Substitutions in a nanobody designed against a Bifidobacterium pullorum tail assembly chaperone

The target was the tail assembly chaperone of Bifidobacterium pullorum.

Target sequence: MTAKNKKTDNVTETLDDIKTRIEVLHDLPDLTPPNRLNVRQSGETAVTYEMVREAFTQMQEDKDSDLTVTAAVSYINEKMDAWMRLVAVDEAKYDEWAQGREPFELAGAFIALIGFYKGELGKSRRSAKPTPAAESN

Starting nanobody, numbered sequentially along the chain: QVQLQESGGGLVQAGGSLRLSCVASGRTFGNILDVWFRQAPGKERKFVAAISGKVIQYAESVKGRFTISRDNAKNTVHLQMNSLKPEDTAVYYCHSFDFEEFESYWGKGTQVTVSS

Co-folded model of the target and the binder:
């Protein structure tokens, strides 16, 4: 039984709303908003989302390793770091924000971000009126 | 609407024990990673322990002294803290990752104070 996706069903959140409700993200530098992603950024968003989901599934299958959770978090953070560099308006500011953060706390912020972006892609792919692609930084 | 509530904090002397609980209200189903963090005054929030199904991980600083467990029937995560040290003094937060909904939730925190 799957819990409902309340974000998709009830209220349209903005990126600023996500950054406000998640403490770690309060000072996150600007990202290209979901409705302004170019084709490469949109494709990598979908791919990254699936990589993160699959890493968690594989972690659950490895019951005998004290390092399994840490390895999964490290993999998730690696894939999310690549995605963040692709969508950050200013990569150097992102680097500064990310420096030295605790890996599990960082992963929590990252999964919320990729989940939000993936959910918004479904909305922005409506055929009624595509948003013109923004130039990547 | 998932809400997390911690309890079990308090003041304890070094060498003592405390048991923290984090109760999730609102239904959470499958694909959950639960984590305890702690934050000492003026310091960064730090990882303490994580549990997802049968998979468990501890920070090196608490390994052997702390035990994380989950009671799925009560939707509760516990942190048994033994052999407490003044360095364990912090606000302890529970945090839940939901990989089905790609959401995360924070508790409000519970204070643990270990006196020498």
């Amino acid at each position: 039984m799957t819990a409902k996706n309340k974000k998709t069903d009830n209220v349209t959140e903005t990126l600023d709303d996500i950054k406000t409700r998640i403490e770690v993200l309060h000072d996150l530098p600007d990202l290209t908003p979901p409705n302004r992603l170019n084709v490469r950024q949109s494709g990598e968003t979908a791919v990254t989302y699936e990589m993160v989901r699959e890493a968690f599934t594989q972690m659950q299958e490895d019951k005998d390793s004290d390092l399994t959770v840490t390895a999964a978090v490290s993999y998730i953070n690696e894939k999310m770091d690549a995605w963040m560099r692709l969508v950050a308006v200013d990569e150097a500011k992102y680097d500064e924000w990310a420096q030295g953060r605790e890996p599990f706390e960082l992963a929590g912020a990252f999964i919320a971000l990729i989940g939000f972006y993936k959910g918004e892609l479904g909305k922005s792919r409506r055929s009624a009126k595509p948003t013109p692609a923004a130039e990547s930084n | 609407q998932v809400q997390l509530q911690e309890s079990g904090g308090g003041l304890v002397q070094a060498g003592g024990s405390l048991r923290l609980s984090c109760v999730a209200s609102g239904r959470t189903f499958g694909n959950i990673l639960d984590v305890w963090f702690r934050q000492a005054p003026g310091k960064e929030r730090k990882f303490v322990a994580a549990i997802s199904g049968k998979v468990i991980q501890y920070a090196e600083s608490v390994k052997g002294r702390f035990t994380i467990s989950r009671d799925n029937a009560k939707n509760t995560v516990h942190l048994q803290m033994n052999s407490l040290k003044p360095e364990d003094t912090a606000v302890y937060y529970c945090h839940s990752f939901d990989f089905e909904e790609f959401e995360s939730y924070w508790g409000k925190g519970t204070q643990v104070t270990v006196s020498s």

All structures and binding effects described here were predicted by computation, and none was measured.

The first variant, F97R/E100D, changed CDR3 of the starting design, which served as the reference. Binder F97 had packed against target A107, G108 and I111, while E100 only grazed target R53. The variant was far inferior by the score and yielded no reliable complex. A charged arginine probably suited the nonpolar helix surface poorly, although E100D may have contributed.

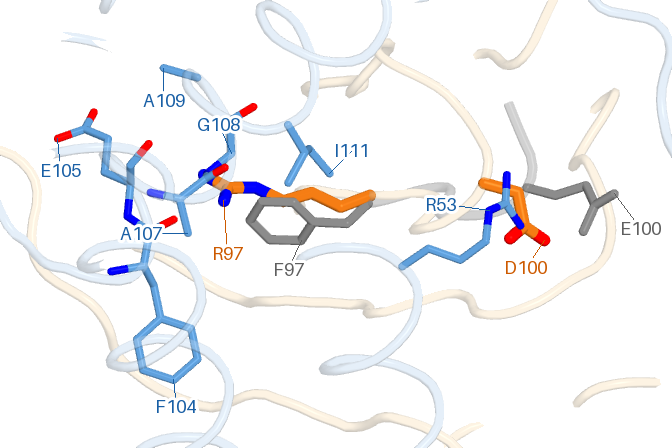
F97R/E100D overlaid on the reference pose near target R53, A107, G108 and I111, with old side chains in gray, new ones in orange and target residues in blue. Throughout, dashed lines are the polar contacts of just the one model drawn; the description keeps to bonds found in a majority of the models.

L33W/F99E/S104R involved CDR1 and CDR3. Binder L33 had rested on target F56 and V69, F99 on V52, F56, I76 and I111, and S104 lightly on G108. This combination came out far behind in the prediction, with no dependable pose. Placing a carboxylate among the hydrophobic neighbors of F99 was a plausible cause, but the two enlarged side chains could also have interfered.

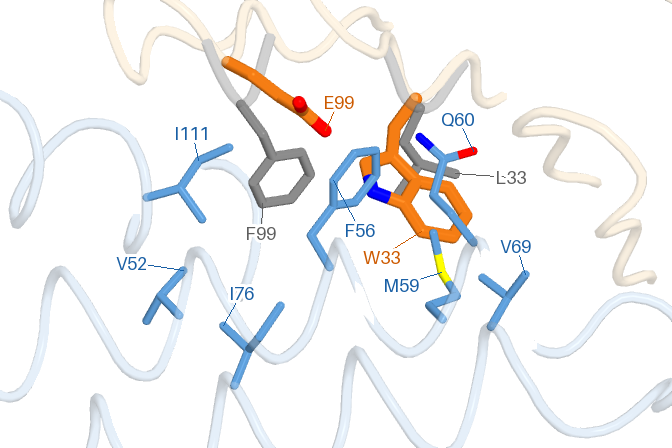
F99E and L33W overlaid on the reference pose, with target V52, F56, V69, I76 and I111.

A50F/I56Y introduced two aromatic rings into CDR2. Binder A50 had made marginal contact with target V69 and F104, and I56 had no persistent partner. By the score, the pair was far inferior, and its placement on the target was uncertain. The space around A50 may have been too small for a ring, though neither substitution was tested alone.

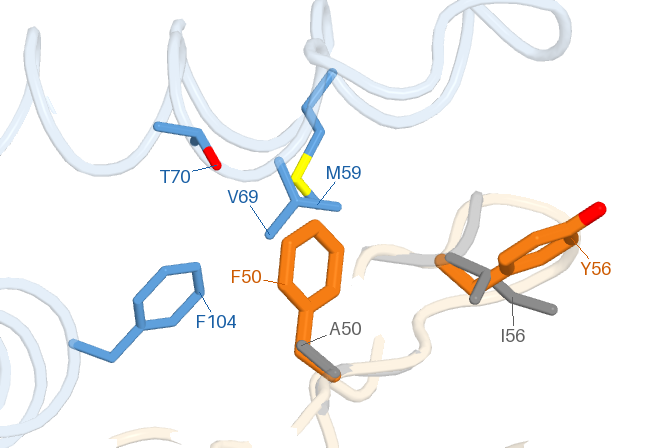
A50F/I56Y overlaid on the reference pose, with target M59, V69, T70 and F104.

In L33G/F102H/S104A, the binder's L33 and S104 were changed together with F102, a CDR3 residue that had lain against target Y49, V52, R53, I111, I114 and G115. The prediction put the variant far behind and gave no trustworthy binding geometry. Removing the leucine side chain and making the ring smaller and more polar probably reduced hydrophobic packing at two sites at once.

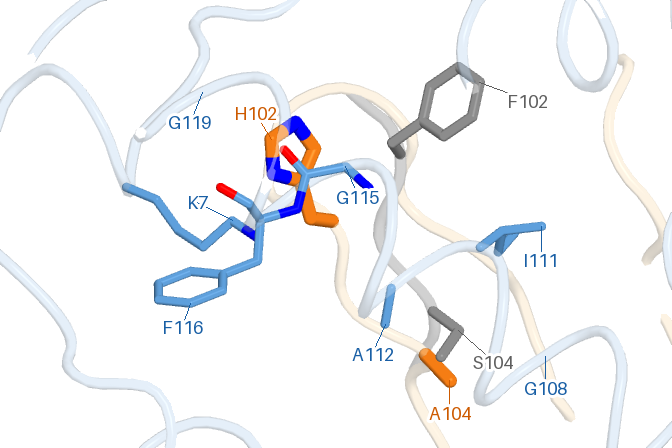
F102H and S104A overlaid on the reference pose, with target G108, I111, A112 and G115.

L33S/G53S placed serines in CDR1 and CDR2, where binder L33 had covered target F56 and V69 and G53 had just reached Q60. The result was far inferior by the score, without a well-defined complex. Serine would cover little of the nonpolar surface beneath the leucine, and replacing glycine might separately have strained the loop.

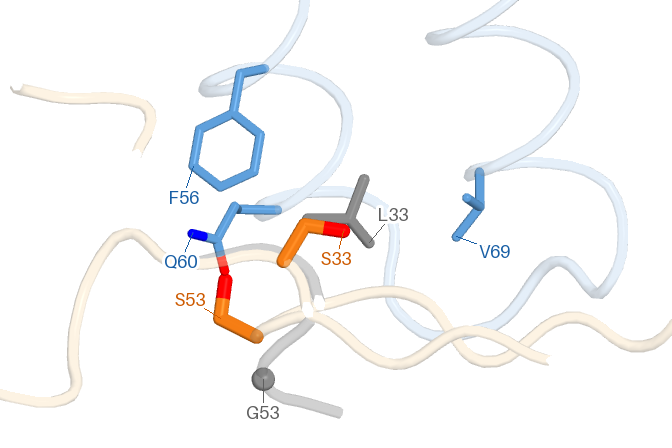
L33S/G53S overlaid on the reference pose, with target F56, Q60 and V69.

L33Y/F99Y/F102Y converted three binder residues to tyrosine. Between them, they had packed against a surface including target V52, F56, V69 and I111. The variant fell far behind in the prediction, and its pose was unreliable. Added bulk and hydroxyl groups lacking partners could have disturbed the packing, but no single tyrosine could be blamed.

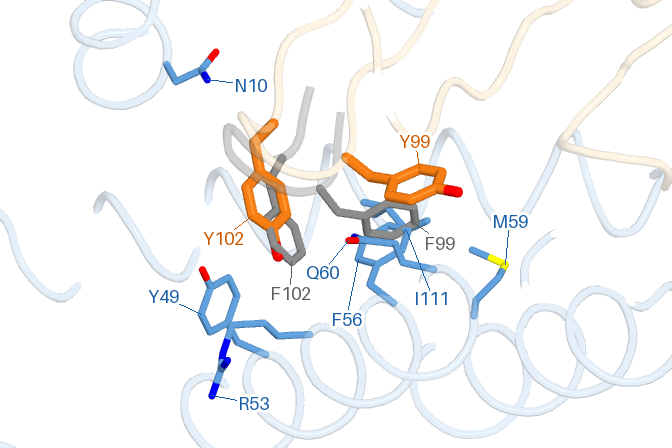
F102Y and F99Y, with target Y49, R53, F56 and I111.

I32Y/Q57W/E100N altered all three binding loops. Binder Q57, in CDR2, had packed against target V69 and hydrogen-bonded to T70, whereas I32 and E100 only brushed F56 and R53, respectively. The score rated this variant far inferior, and no credible complex emerged. Tryptophan may have been too large to preserve the polar contact at T70, although the other substitutions confounded that reading.

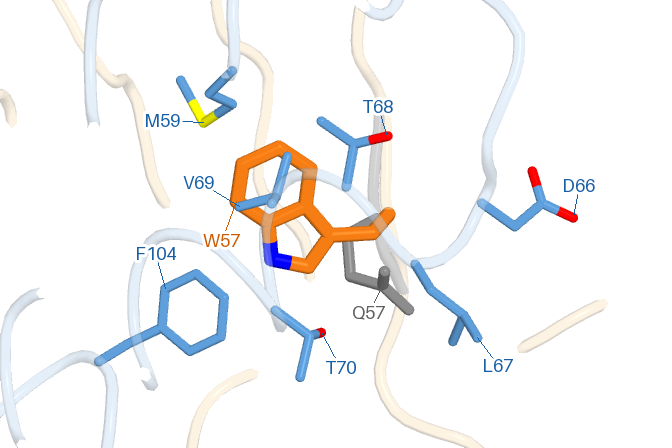
Q57W overlaid on the reference pose, with target L67, T68, V69 and T70.

F29M/Q57L/E100Y again replaced binder Q57, the partner of target V69 and T70, and E100, near R53, along with CDR1 residue F29, which had no lasting target contact. It came out far behind in the prediction and could not be placed reliably. A leucine side chain cannot hydrogen-bond to T70, which offered one explanation. Both variants that changed Q57 had also removed the charge of E100, so these effects remained entangled.

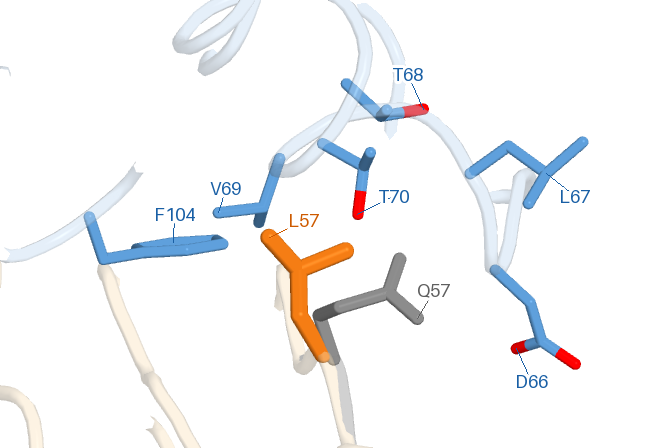
Q57L overlaid on the reference pose, with target T68, V69, T70 and F104.

F97Y added a hydroxyl to the binder ring that sat on target A107, G108 and I111. It was about level with the reference by the score and was not retained. Y97 kept the contacts with G108 and I111, lost A107 and hydrogen-bonded to the backbone of target F104, while binder N31 gained contact with target Q60. The new bond may have roughly repaid the cost of burying a polar group.

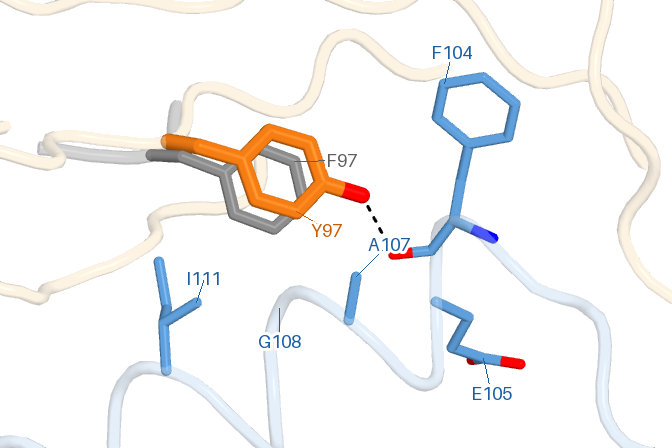
F97Y, with target F104, A107, G108 and I111.

F99V shortened the binder side chain that had spanned target V52, F56, I76 and I111. The variant came out behind in the prediction. Of those partners, V99 retained only F56, and binder V55 also lost contact with target T68. Since valine is itself nonpolar, this single substitution suggested that the site needed reach as well as hydrophobicity.

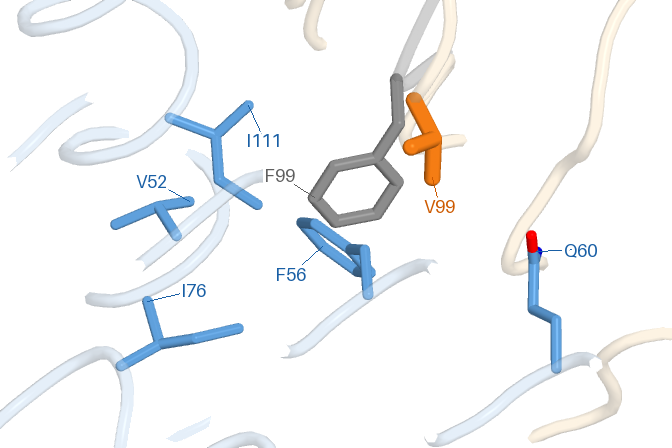
F99V, with target V52, F56, I76 and I111.

E103D removed one methylene from a CDR3 residue that formed a salt bridge with target R21. This variant was far superior by the score and became the reference. D103 formed the same salt bridge, so the contacts did not explain the size of the gain. The shorter, less flexible side chain may have held the charge in place more favorably.

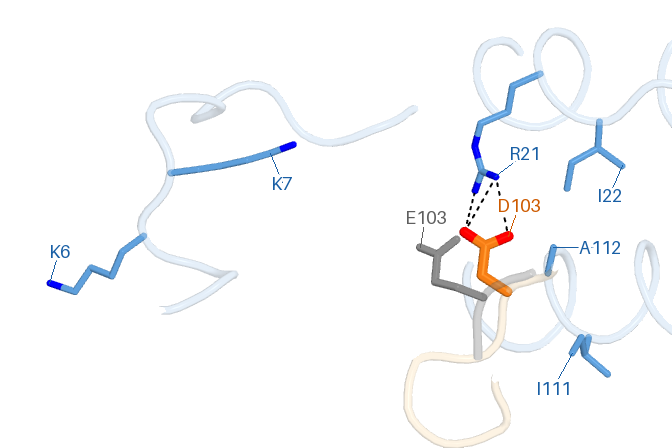
E103D, with target K6, K7, R21 and I22.

S52A/V55K changed CDR2 in the new reference, where binder S52 hydrogen-bonded to target Q60 and V55 packed against Q60 and T68. The pair came out ahead in the prediction and was carried forward alongside E103D. A52 packed against target F56 and M59. K55 lay along M59 and K63 and hydrogen-bonded to the backbone of D62, S65 and L67. Binder N31 also gained hydrogen bonds to target T57 and Q60, and L33 gained packing against F56. Lysine's long chain and terminal amine appeared well suited to the carbonyls of this target loop, but the gain could not be divided between the substitutions.

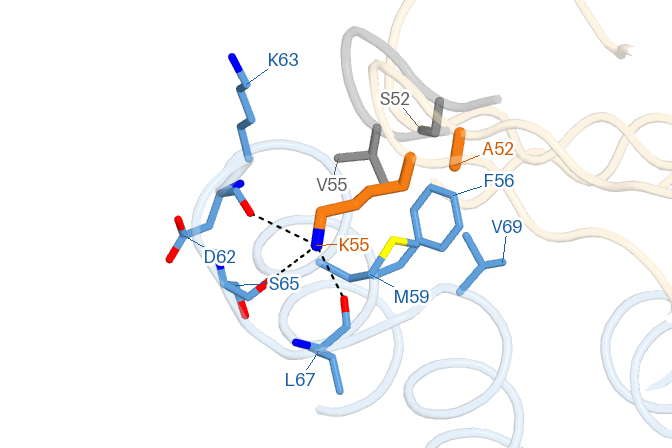
V55K and S52A, with target F56, M59, D62, K63, S65 and L67.

Q57D/F102M replaced the binder's glutamine at target V69 and T70 and its phenylalanine between the helices bearing Y49 and I111. The prediction showed little difference, leaving the reference unchanged. D57 kept the glutamine's contacts and added a hydrogen bond to the T70 backbone. M102 retained target Y49, V52, R53 and I111 but lost I114 and G115, and the backbone of binder F99 gained a hydrogen bond to R53. Methionine apparently supplied enough nonpolar bulk to stand in for the ring.

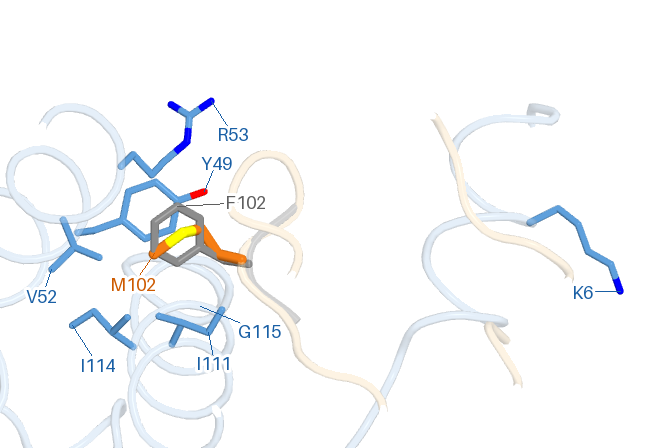
F102M, with target Y49, V52, R53, I111, I114 and G115.

N31L/A52S/F102Y combined a reversion with two other substitutions. Binder N31 had packed on target F56 and hydrogen-bonded to T57 and Q60, A52 had touched F56 and M59, and F102 had contacted the Y49 and I111 helices. The variant was inferior by the score. L31 packed against target R53, F56, T57 and E61 without the asparagine's hydrogen bonds. S52 regained its bond to Q60, and Y102 kept the ring's packing while bonding to the backbone of Y49 and R53. The binder backbone also formed new bonds to Q60 and R53. These additions brought no net benefit, perhaps because losing the N31 amide or burying hydroxyls cost more.

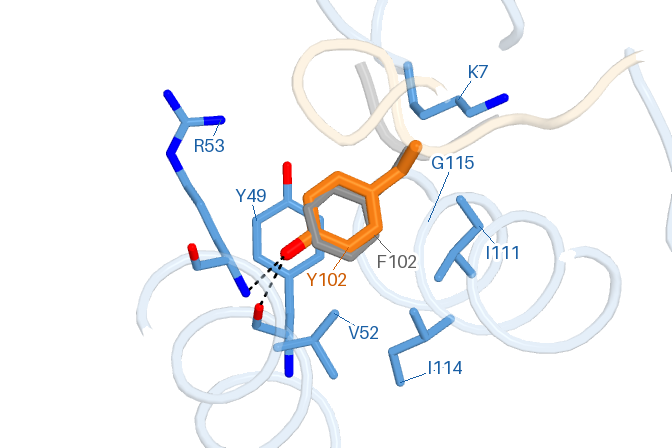
F102Y, with target Y49, V52, R53, I111, I114 and G115.

Q57D was then tested alone, replacing the binder glutamine that contacted target V69 and T70. It was essentially tied with the reference by the score and was not adopted. D57 again added a hydrogen bond to the T70 backbone, while binder framework residue R45 lost a salt bridge with target E105. The local gain may have been offset by that loss or by the cost of desolvating a carboxylate.

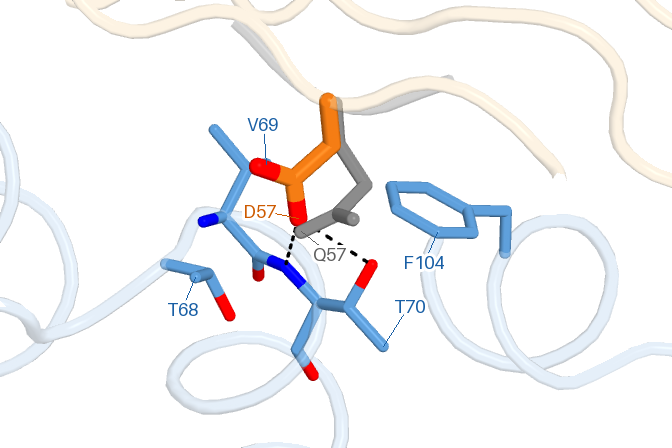
Q57D, with target T68, V69, T70 and F104.

F99K/E100Q changed neighboring CDR3 residues. In the reference, binder F99 packed against target V52, F56, I76 and I111, and E100 engaged R53 through a salt bridge and a backbone hydrogen bond. The prediction left this variant far behind, with no convincing pose. It put a charge at a hydrophobic site and removed the charge paired with R53, and either could have been damaging. Both charged replacements of F99 had thus accompanied large losses, though never in isolation.

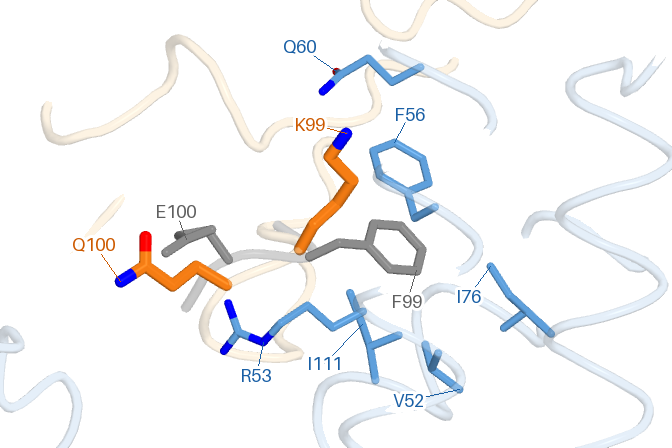
F99K/E100Q overlaid on the reference pose, with target V52, R53, F56, I76 and I111.

I56T/F102M paired a substitution at binder I56, which only skimmed target V69, with replacement of the ring contacting the Y49 and I111 helices. The score was about unchanged, and the reference stood. T56 had no consistent target contact, and M102 again held Y49, V52, R53 and I111 without reaching I114 or G115. This supported the inference that methionine was tolerated and that binder I56 contributed little directly.

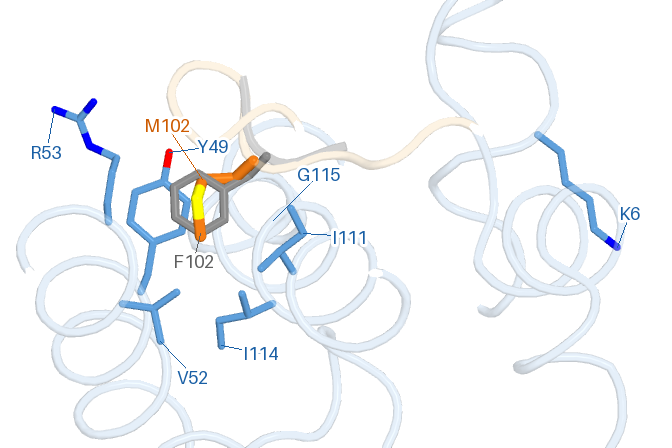
F102M, with target Y49, V52, R53, I111, I114 and G115.

Q57D/F97I/S104A altered CDR2 and CDR3. Binder Q57 had contacted target V69 and T70, and F97 packed only against G108 in this reference. Binder S104 had packed against G108 and hydrogen-bonded to its backbone, while its own backbone bonded to target R21. The variant came out ahead in the prediction and became the reference. D57 kept the earlier contacts and added hydrogen bonds to the backbone of V69 and T70. I97 packed against A107, G108 and I111, and A104 gave up the bond to G108 but kept the other contacts. Compact nonpolar side chains may have fitted this helix face more closely. Because Q57D alone had been neutral, the gain probably involved F97I, S104A or their combination with it.

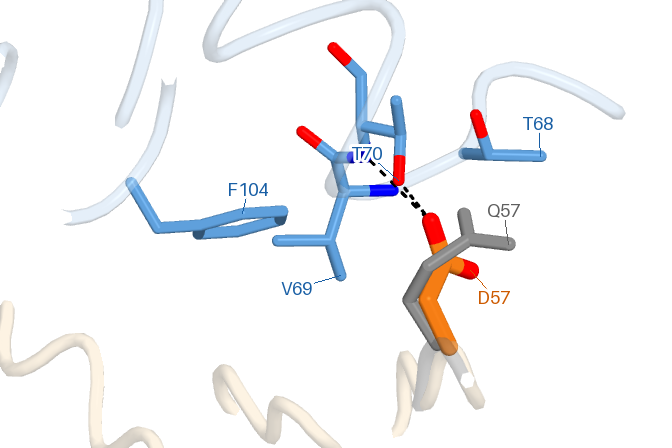
Q57D, with target T68, V69, T70 and F104.

The best design overall carried S52A/V55K/Q57D/F97I/E103D/A104 in place of the starting residues, the last from S104A. It was far superior to the starting design by the score, and its interface was predicted with confidence.

Final nanobody sequence: QVQLQESGGGLVQAGGSLRLSCVASGRTFGNILDVWFRQAPGKERKFVAAIAGKKIDYAESVKGRFTISRDNAKNTVHLQMNSLKPEDTAVYYCHSIDFEEFDAYWGKGTQVTVSS

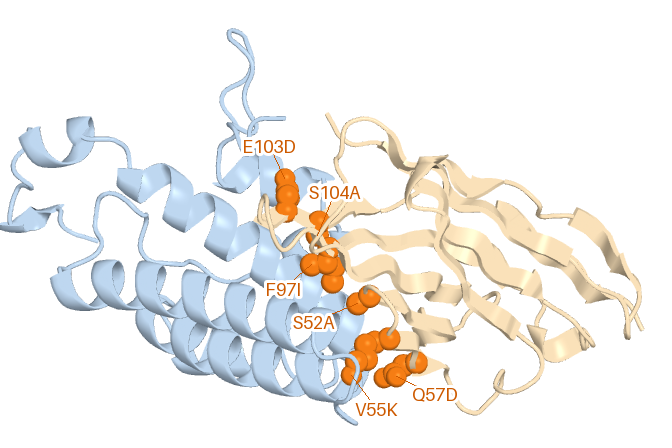
The final complex, with the target in pale blue, the binder in pale orange and side chains that differ from the start as orange spheres.

Overall, the predictions favored a hydrophobic center with specific polar contacts around it. Binder position 99 was best served by phenylalanine, reaching target F56, I76 and I111, while position 102 accepted phenylalanine or methionine against Y49, V52 and I111. Leucine at binder position 33 covered target F56 and V69, and isoleucine at 97 and alanine at 104 accompanied an improvement around G108. Binder V35, F37, F47 and A50 packed against target F104, although of these only A50 was varied.

Around this center, the clearest predicted preference was aspartate over glutamate at binder position 103, facing target R21. The predictions also favored lysine at 55, reaching the backbone of the target's D62 to L67 loop, together with alanine at 52. The best design retained N31 for target T57 and Q60, E100 for R53, and R45 for E23 and E105. Either glutamine or aspartate served at binder position 57, beside target T70.

The predictions argued against shrinking binder F99. Less certainly, since these changes came in combinations, they disfavored charges at binder positions 97 and 99, replacement of L33, histidine or tyrosine at 102, a ring at 50 and large nonpolar side chains at 57. Extra hydrogen bonds alone were no assurance of stronger predicted binding.